# Fitting a minibinder to a hemerythrin domain

A tryptophan sits amid hydrophobic side chains, histidines and acidic residues on a helical face of our target, a hemerythrin domain-containing protein from Phytoactinopolyspora. Every structure and binding effect described here is predicted by computation, and none is measured.

Target sequence: MSESYAQRPDADVERAQAFGEQLVEVHGWLRAELSSIRREVDEFVAGRADAPAATRTPPSLTVQLRTRCLEFCADLHHHHTGEDGILFPALAEDVPELVPVLPKLQQQHMAVGRILDALQATLQDAADTDPAWVRAELARLSAELEAHLSDEEAQIVDAMNAMRQERVDALTAAAEAQAAQE

Starting 64-residue minibinder: SPYRLFKAWQAEFGGDREDFAAYYYDRALEEFARESGGPPSEAERKEALRQAPRVLFWLKSLAV

This is the structural model for those sequences.
């Protein structure tokens, strides 16, 4: 019922600022989800360490926990695919000052991706995967991911917030077109 | 693809990605109920609650 566009004097500016906030939101979800998975794996490993000696050899992770780990790997790959394929090329066009930085961030994506690939390969193969190995790999992933997310946010969020809404809309449409082909 | 479902839903109902995530949760519960022939179990409800934020993450990550 409010049809007046005069009630949106800075709506386009707020959307441009929200683009960098959207990245931070997405990164926040990744941080929280990995932290939650790590807590559950830590508790699983610790709970087995308190068992009688005859049962101290821990079994494989539960189906639910293995599924969460595999889904997280897919989710993080999905996020970096969008950044590498849509966001970073647009930043290189619009913000030449970022051109030297973007390959470094992409190398960080590859480093993270190698940890994800190892987790995926191992968890898909093995009912008998050692939960302590998974715990250690998740710790490695957590350290690598946090360093990457912090660096990326410091480097690109302000530039993303400065993008005009028309550009943000075009990038979203391009991403939508790409997703429609998959 | 969650994206194709979102756009079809958006064309009909006009909502945003957050509205779709809530809709997706409701649809997941309906699907579990249909598959099991009764109300969704506690485990099925927890699974739907876990998946809805994940769908929202995927939709928000298309351009970022």
């Amino acid at each position: 019922m409010s049809e007046s566009y005069a009630q949106r004097p800075d709506a386009d500016v707020e959307r441009a600022q929200a683009f960098g906030e959207q990245l931070v939101e997405v990164h926040g979800w990744l941080r929280a989800e990995l932290s939650s998975i790590r807590r559950e794996v830590d508790e699983f490993v610790a709970g087995r360490a308190d068992a009688p000696a005859a049962t101290r050899t821990p079994p494989s992770l539960t189906v639910q926990l293995r599924t969460r780990c595999l889904e997280f790997c897919a989710d993080l790959h999905h996020h970096h695919t969008g950044e590498d394929g849509i966001l970073f090329p647009a930043l290189a066009e619009d913000v030449p000052e970022l051109v030297p930085v973007l390959p470094k961030l992409q190398q960080q994506h590859m480093a993270v991706g190698r940890i994800l690939d190892a987790l995926q390969a191992t968890l898909q193969d093995a009912a008998d995967t050692d939960p302590a190995w998974v715990r250690a790999e998740l710790a490695r992933l957590s350290a690598e991911l946090e360093a990457h997310l912090s660096d990326e946010e410091a480097q690109i969020v302000d530039a993303m917030n400065a993008m005009r809404q028309e550009r943000v809309d075009a990038l979203t449409a391009a991403a939508e077109a790409q997703a429609a082909q998959e | 693809s969650p994206y194709r479902l979102f756009k079809a839903w958006q064309a009909e109902f006009g909502g945003d990605r957050e509205d779709f995530a809530a809709y997706y949760y409701d649809r997941a519960l309906e699907e579990f109920a249909r598959e099991s022939g009764g109300p969704p179990s506690e485990a099925e409800r927890k699974e739907a609650l876990r998946q809805a934020p994940r769908v929202l993450f995927w939709l928000k990550s298309l351009a970022v």

The binder's third helix lays Arg54 and Phe57 against that tryptophan, target Trp29, while its tail reaches target Phe19. Each variant makes swaps in the incumbent, the best binder design so far.

## 1. Glu35→Ala

The predicted outcome of Glu35→Ala for target engagement is essentially no change. Neither side chain at this second-helix position keeps contact with the target, and the incumbent stays.

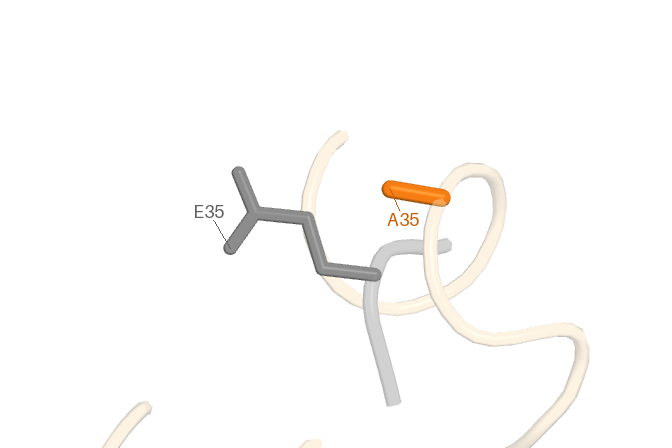
Glu35→Ala, with the old side chain gray and the new one orange; target residues, blue in these close-ups, are too distant to appear here. Throughout, dashed lines are the polar contacts of just the one model drawn; a bond that most other predictions lack is treated as absent in the text.

## 2. Lys60→Ile and Val64→Ser

Pairing Lys60→Ile with Val64→Ser likely disfavors complex formation strongly. Binder Lys60 forms a salt bridge with target Glu25, and binder Val64 nestles against target Phe19, Gln22, Leu23 and Met160. The variant cannot be placed reliably, and either the lost charge or the lost hydrophobic surface could be responsible.

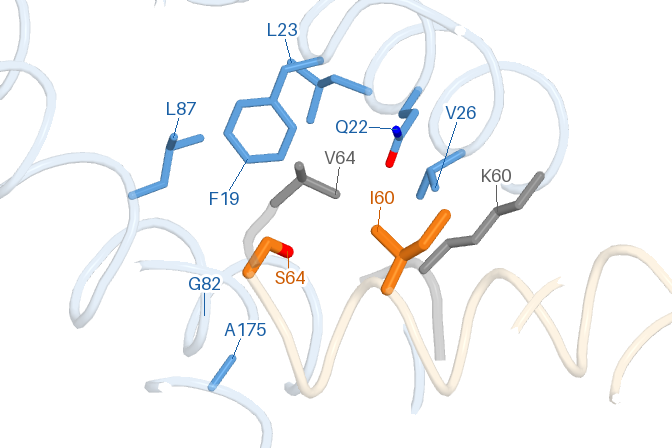
Lys60→Ile and Val64→Ser, with target Phe19, Gln22, Leu23 and Val26.

## 3. Phe57→Arg and Ser61→Glu

Following Phe57→Arg and Ser61→Glu, the target is expected to be bound far worse than by the incumbent. Binder Phe57 lies among target Val26, Trp29 and Leu30, with binder Ser61 against target His79. No dependable arrangement emerges for the variant. Burying arginine in that oily patch is plausibly costly, though the glutamate may contribute.

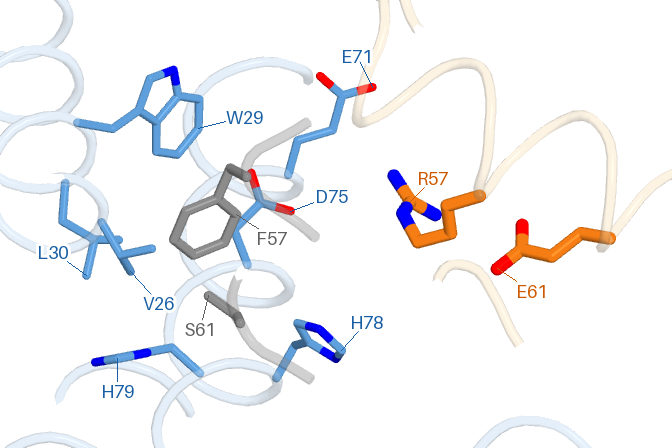
Phe57→Arg and Ser61→Glu overlaid on the earlier pose, with target Val26, Trp29, Leu30 and His79.

## 4. Ser1→Ile and Trp58→Asn

The computed outcome of Ser1→Ile with Trp58→Asn is a large loss of engagement. Binder Ser1 only grazes target Ala179, whereas binder Trp58 rests against target Asp75 and His78 and hydrogen-bonds to them. Losing the ring is the likelier cause, but the swaps come together and the variant's placement is uncertain.

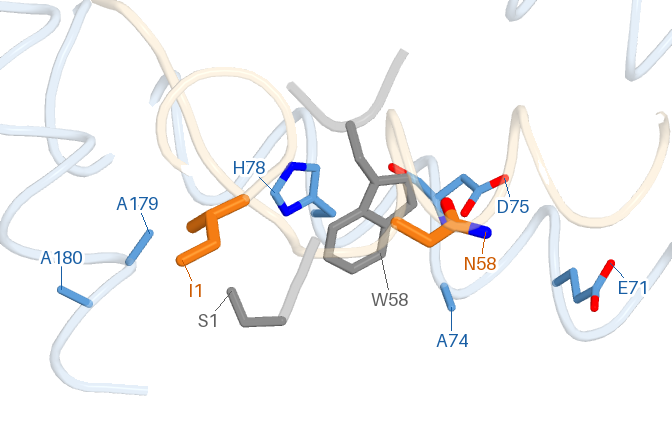
Ser1→Ile and Trp58→Asn overlaid on the earlier pose, with target Asp75, His78 and Ala179.

## 5. Lys60→Phe

Lys60→Phe alone likely disfavors complex formation by a wide margin. Phenylalanine cannot reproduce the lysine's salt bridge to target Glu25, and its rigid ring may fit poorly beside target Gln22. With no trustworthy model of the complex, that remains an inference.

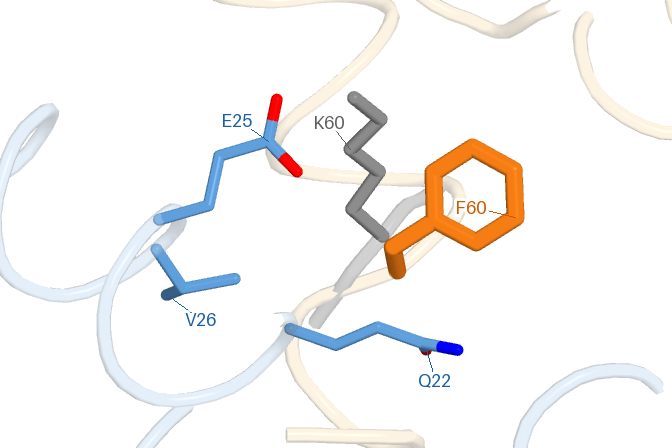
Lys60→Phe, with target Gln22, Glu25 and Val26.

## 6. Leu62→Arg

Following Leu62→Arg, predicted binding is about as good as the incumbent's. The tail leucine only brushes the target, while arginine lies against target His78 and Ala175, hydrogen-bonds to Gln178 and pairs with Glu182. However, binder Ser61 and Val64 trade contacts with target His79 for packing against Val26. Gains and losses may cancel, and leucine stays.

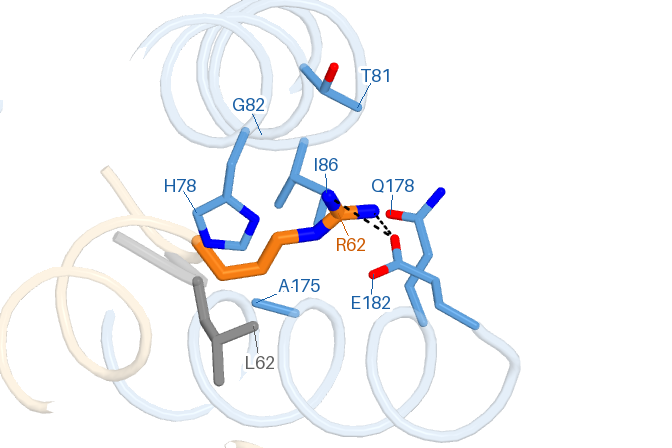
Leu62→Arg, with target His78, Ala175, Gln178 and Glu182.

## 7. Arg54→Asn and Lys60→Ala

For target engagement, the modelled outcome of Arg54→Asn with Lys60→Ala is a large loss. Binder Arg54 forms salt bridges with target Glu71 and Asp75, as binder Lys60 does with target Glu25. Both positive charges disappear from opposite an acidic surface, which may explain why no convincing complex emerges.

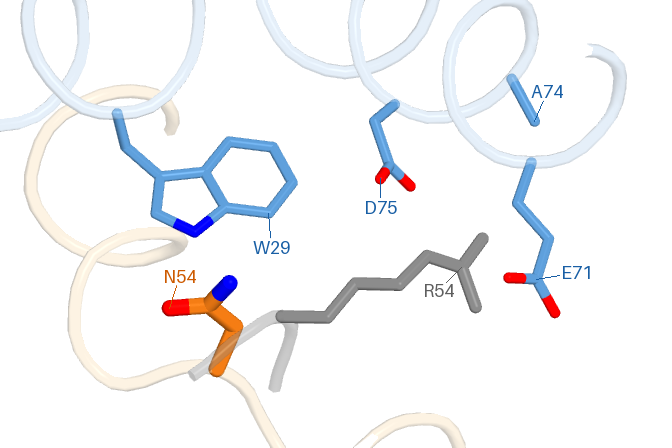
Arg54→Asn from this variant overlaid on the earlier pose, with target Trp29, Glu71 and Asp75.

## 8. Arg54→Asn

By itself, Arg54→Asn likely disfavors complex formation severely, so the swap is damaging even with binder Lys60 intact. The variant's placement is unresolved, but a short, neutral asparagine presumably cannot both cover target Trp29 and engage target Glu71 and Asp75.

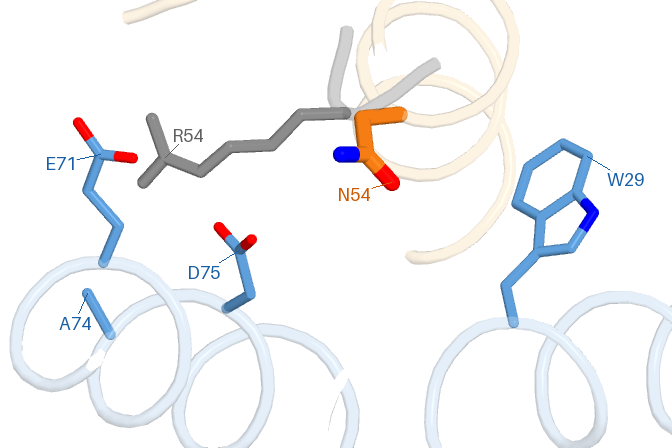
Arg54→Asn, with target Trp29, Glu71, Ala74 and Asp75.

## 9. Lys60→Ser and Val64→Leu

After Lys60→Ser and Val64→Leu, the target is predicted to be bound about as well as by the incumbent, which stays. Serine loses the salt bridge to target Glu25 but keeps the backbone hydrogen bond to target Gln22. Leucine preserves packing against target Phe19 and Leu23. The lysine is therefore replaceable here, perhaps because a small polar residue is tolerated, or because leucine compensates.

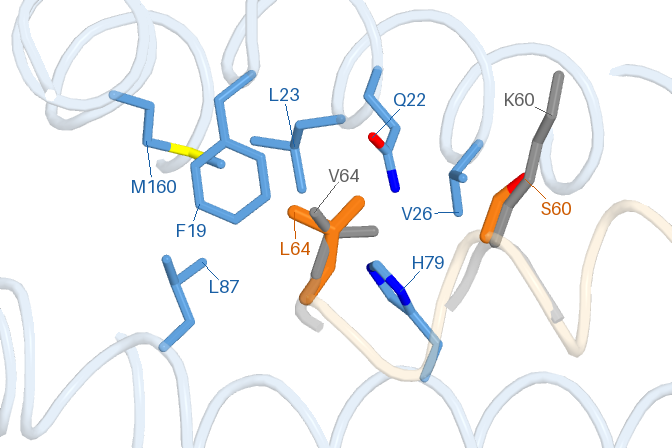
Lys60→Ser and Val64→Leu, with target Phe19, Gln22 and Leu23.

## 10. Arg54→Gly

The predicted result of Arg54→Gly is a large loss of engagement, with no reliable bound arrangement. Glycine offers no side chain to target Trp29, Glu71 or Asp75 and may also loosen the helix. Since asparagine fares similarly, the missing arginine is the simpler explanation.

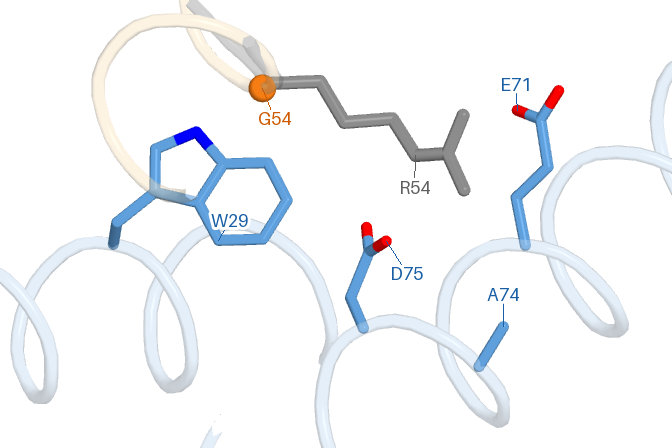
Arg54→Gly overlaid on the earlier pose, with target Trp29, Glu71 and Asp75.

## 11. Ala22→Arg

Ala22→Arg likely favors complex formation, and this variant becomes the incumbent. Neither residue at this second-helix position holds a target contact, yet the binder shifts. Its Leu62 now meets target Phe19 and Thr172, and its Ala63 meets target His78. Its Val64 leaves target Phe19 and His79, and its Gln51 releases target Glu71. The effect appears indirect, and the contacts do not reveal its cause.

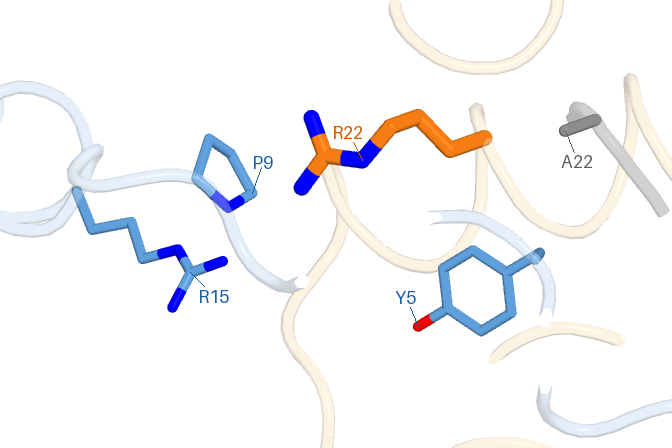
Ala22→Arg, with target Tyr5, Pro9 and Arg15.

## 12. Pro53→Gly

Following Pro53→Gly, the target is expected to be bound better than by the incumbent, so the swap is carried forward. Both residues merely skim target Trp29, but binder Arg50 gains packing and a salt bridge with target Glu33. Removing a proline may relax the third helix enough to allow that reach.

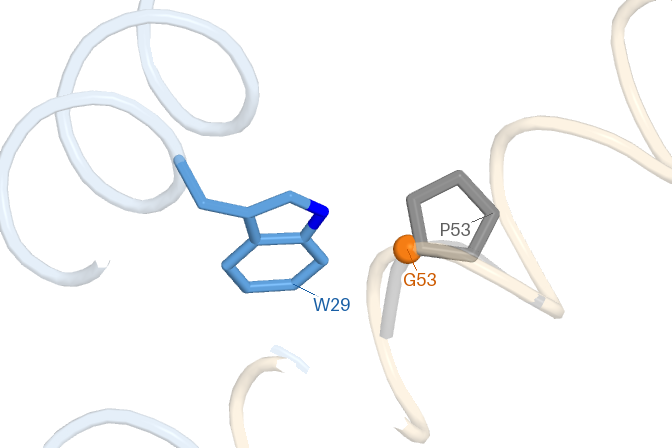
Pro53→Gly, with target Trp29.

## 13. Arg4→Ser and Phe6→Leu

The computed outcome of Arg4→Ser with Phe6→Leu is a loss of engagement. In the binder's first helix, Arg4 hydrogen-bonds to the backbone of target Ala180, and Phe6 lightly touches target Glu176. Neither replacement holds a contact. The binder shifts, gaining packing through its Val64 but losing polar links, including its Lys7 salt bridge to target Glu176. Either swap could be responsible, and neither is kept.

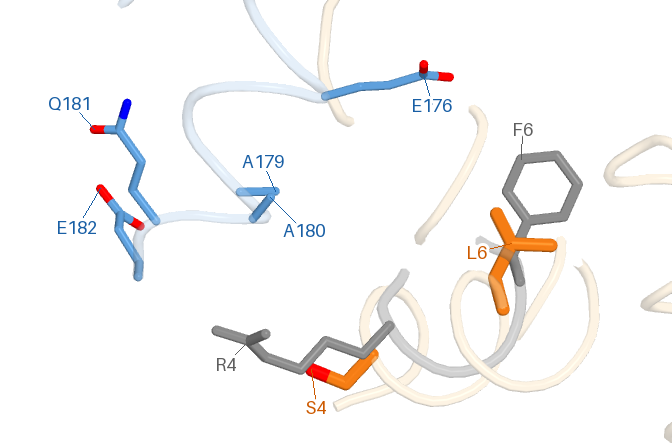
Arg4→Ser and Phe6→Leu, with target Glu176, Ala179 and Ala180.

## 14. Val64→Gln

Val64→Gln likely leaves complex formation about the same. In the current incumbent, this terminal valine lies against target Gln178 and Glu182. Glutamine keeps the former contact and adds a backbone hydrogen bond to target His78. These polar surroundings seem to accept either residue, and valine stays.

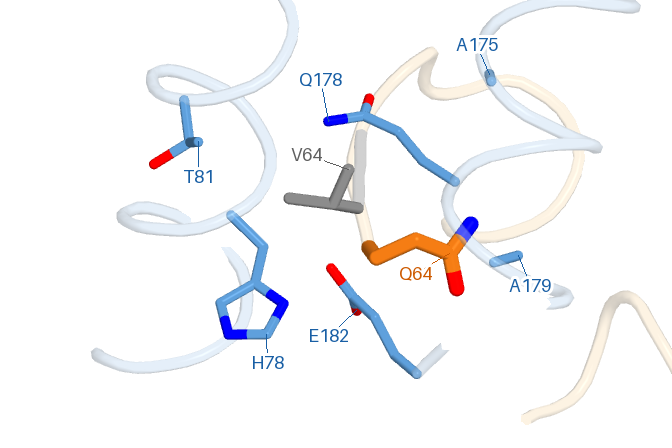
Val64→Gln, with target His78, Gln178 and Glu182.

## 15. Trp58→Arg and Ser61→Asp

With Trp58→Arg and Ser61→Asp, predicted binding is better than the incumbent's, and both swaps are kept. Arginine gives up the tryptophan's hold on target Asp75 and His78, making only glancing contacts. Aspartate retains serine's hydrogen bond to target His79 and adds packing there.

Elsewhere, binder Ser1 and Ala63 gain hydrogen bonds to target Ala179 and Gln22, while binder Lys7 and Arg17 lose their links to target Glu176 and Gln22. Aspartate may suit the histidine, and arginine may suit the acidic neighborhood better than the earlier asparagine, but neither swap can be credited alone.

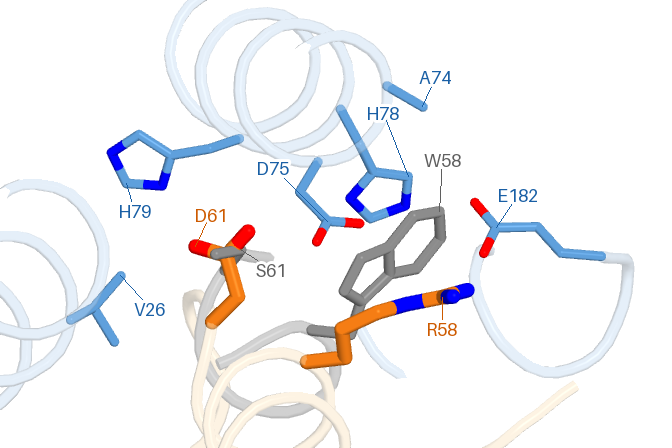
Trp58→Arg and Ser61→Asp, with target Asp75, His78, His79 and Glu182.

## 16. Phe57→Tyr

The modelled outcome of Phe57→Tyr for engagement is little change. Either ring sits against target Val26, Trp29, Leu30 and Asp75, suggesting that the added hydroxyl is tolerated. Some contacts near the binder's tail rearrange, and phenylalanine stays.

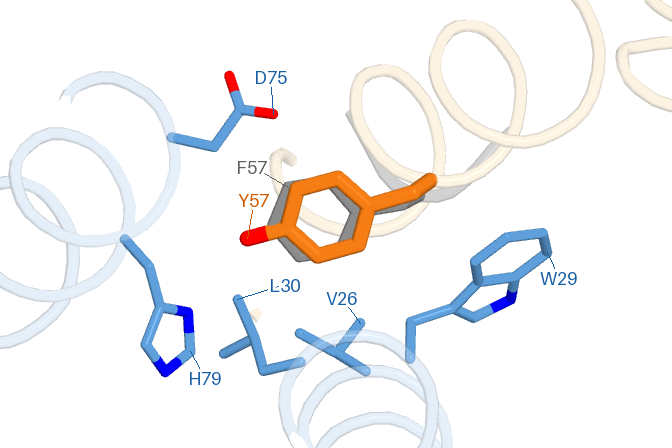
Phe57→Tyr, with target Val26, Trp29, Leu30 and Asp75.

## 17. Glu42→Pro

Glu42→Pro likely leaves complex formation largely unaffected, and the incumbent stands. Neither residue maintains target contact, and the position lies early in the third helix, where proline is generally easier to accommodate.

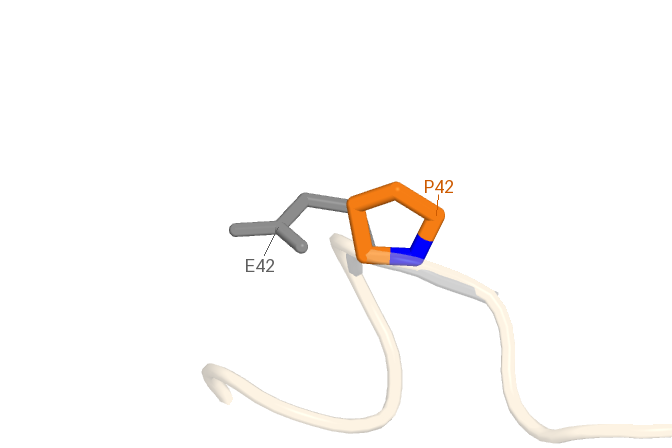
Glu42→Pro, with no target residue near enough to draw.

## What this target wants

The best design overall carries Ala22→Arg, Pro53→Gly, Trp58→Arg and Ser61→Asp, and is predicted to bind far better than the start, with a confidently modelled interface.

Final sequence: SPYRLFKAWQAEFGGDREDFARYYYDRALEEFARESGGPPSEAERKEALRQAGRVLFRLKDLAV

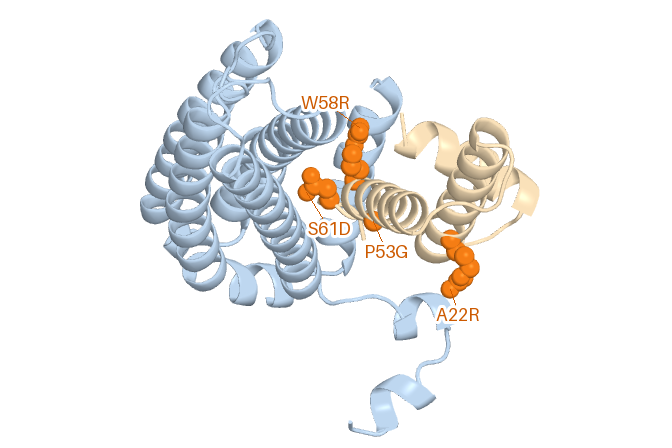
The final complex, with the target pale blue, the binder pale orange and side chains that differ from the start as orange spheres.

The predictions favor an aromatic ring at binder position 57, against target Val26, Trp29 and Leu30, flanked by positive charges. Binder Arg54, paired with target Glu71 and Asp75, has the clearest support, while binder Arg50 reaches target Glu33 and Glu71. Binder position 60 suits lysine, although serine is tolerated alongside Leu64.

They also favor arginine at binder position 22, glycine over proline at 53, and Arg58 together with Asp61, which faces target His79. The binder's Arg4 and Phe6 are best retained. Its tail is more permissive, with Leu62 ending up against target Gly82 and Leu87, and Val64 against target Phe19 and Val168. The changes to avoid in the binder are a short neutral residue at 54, a bulky hydrophobic one at 60 and, less certainly, a charge at 57 or asparagine at 58.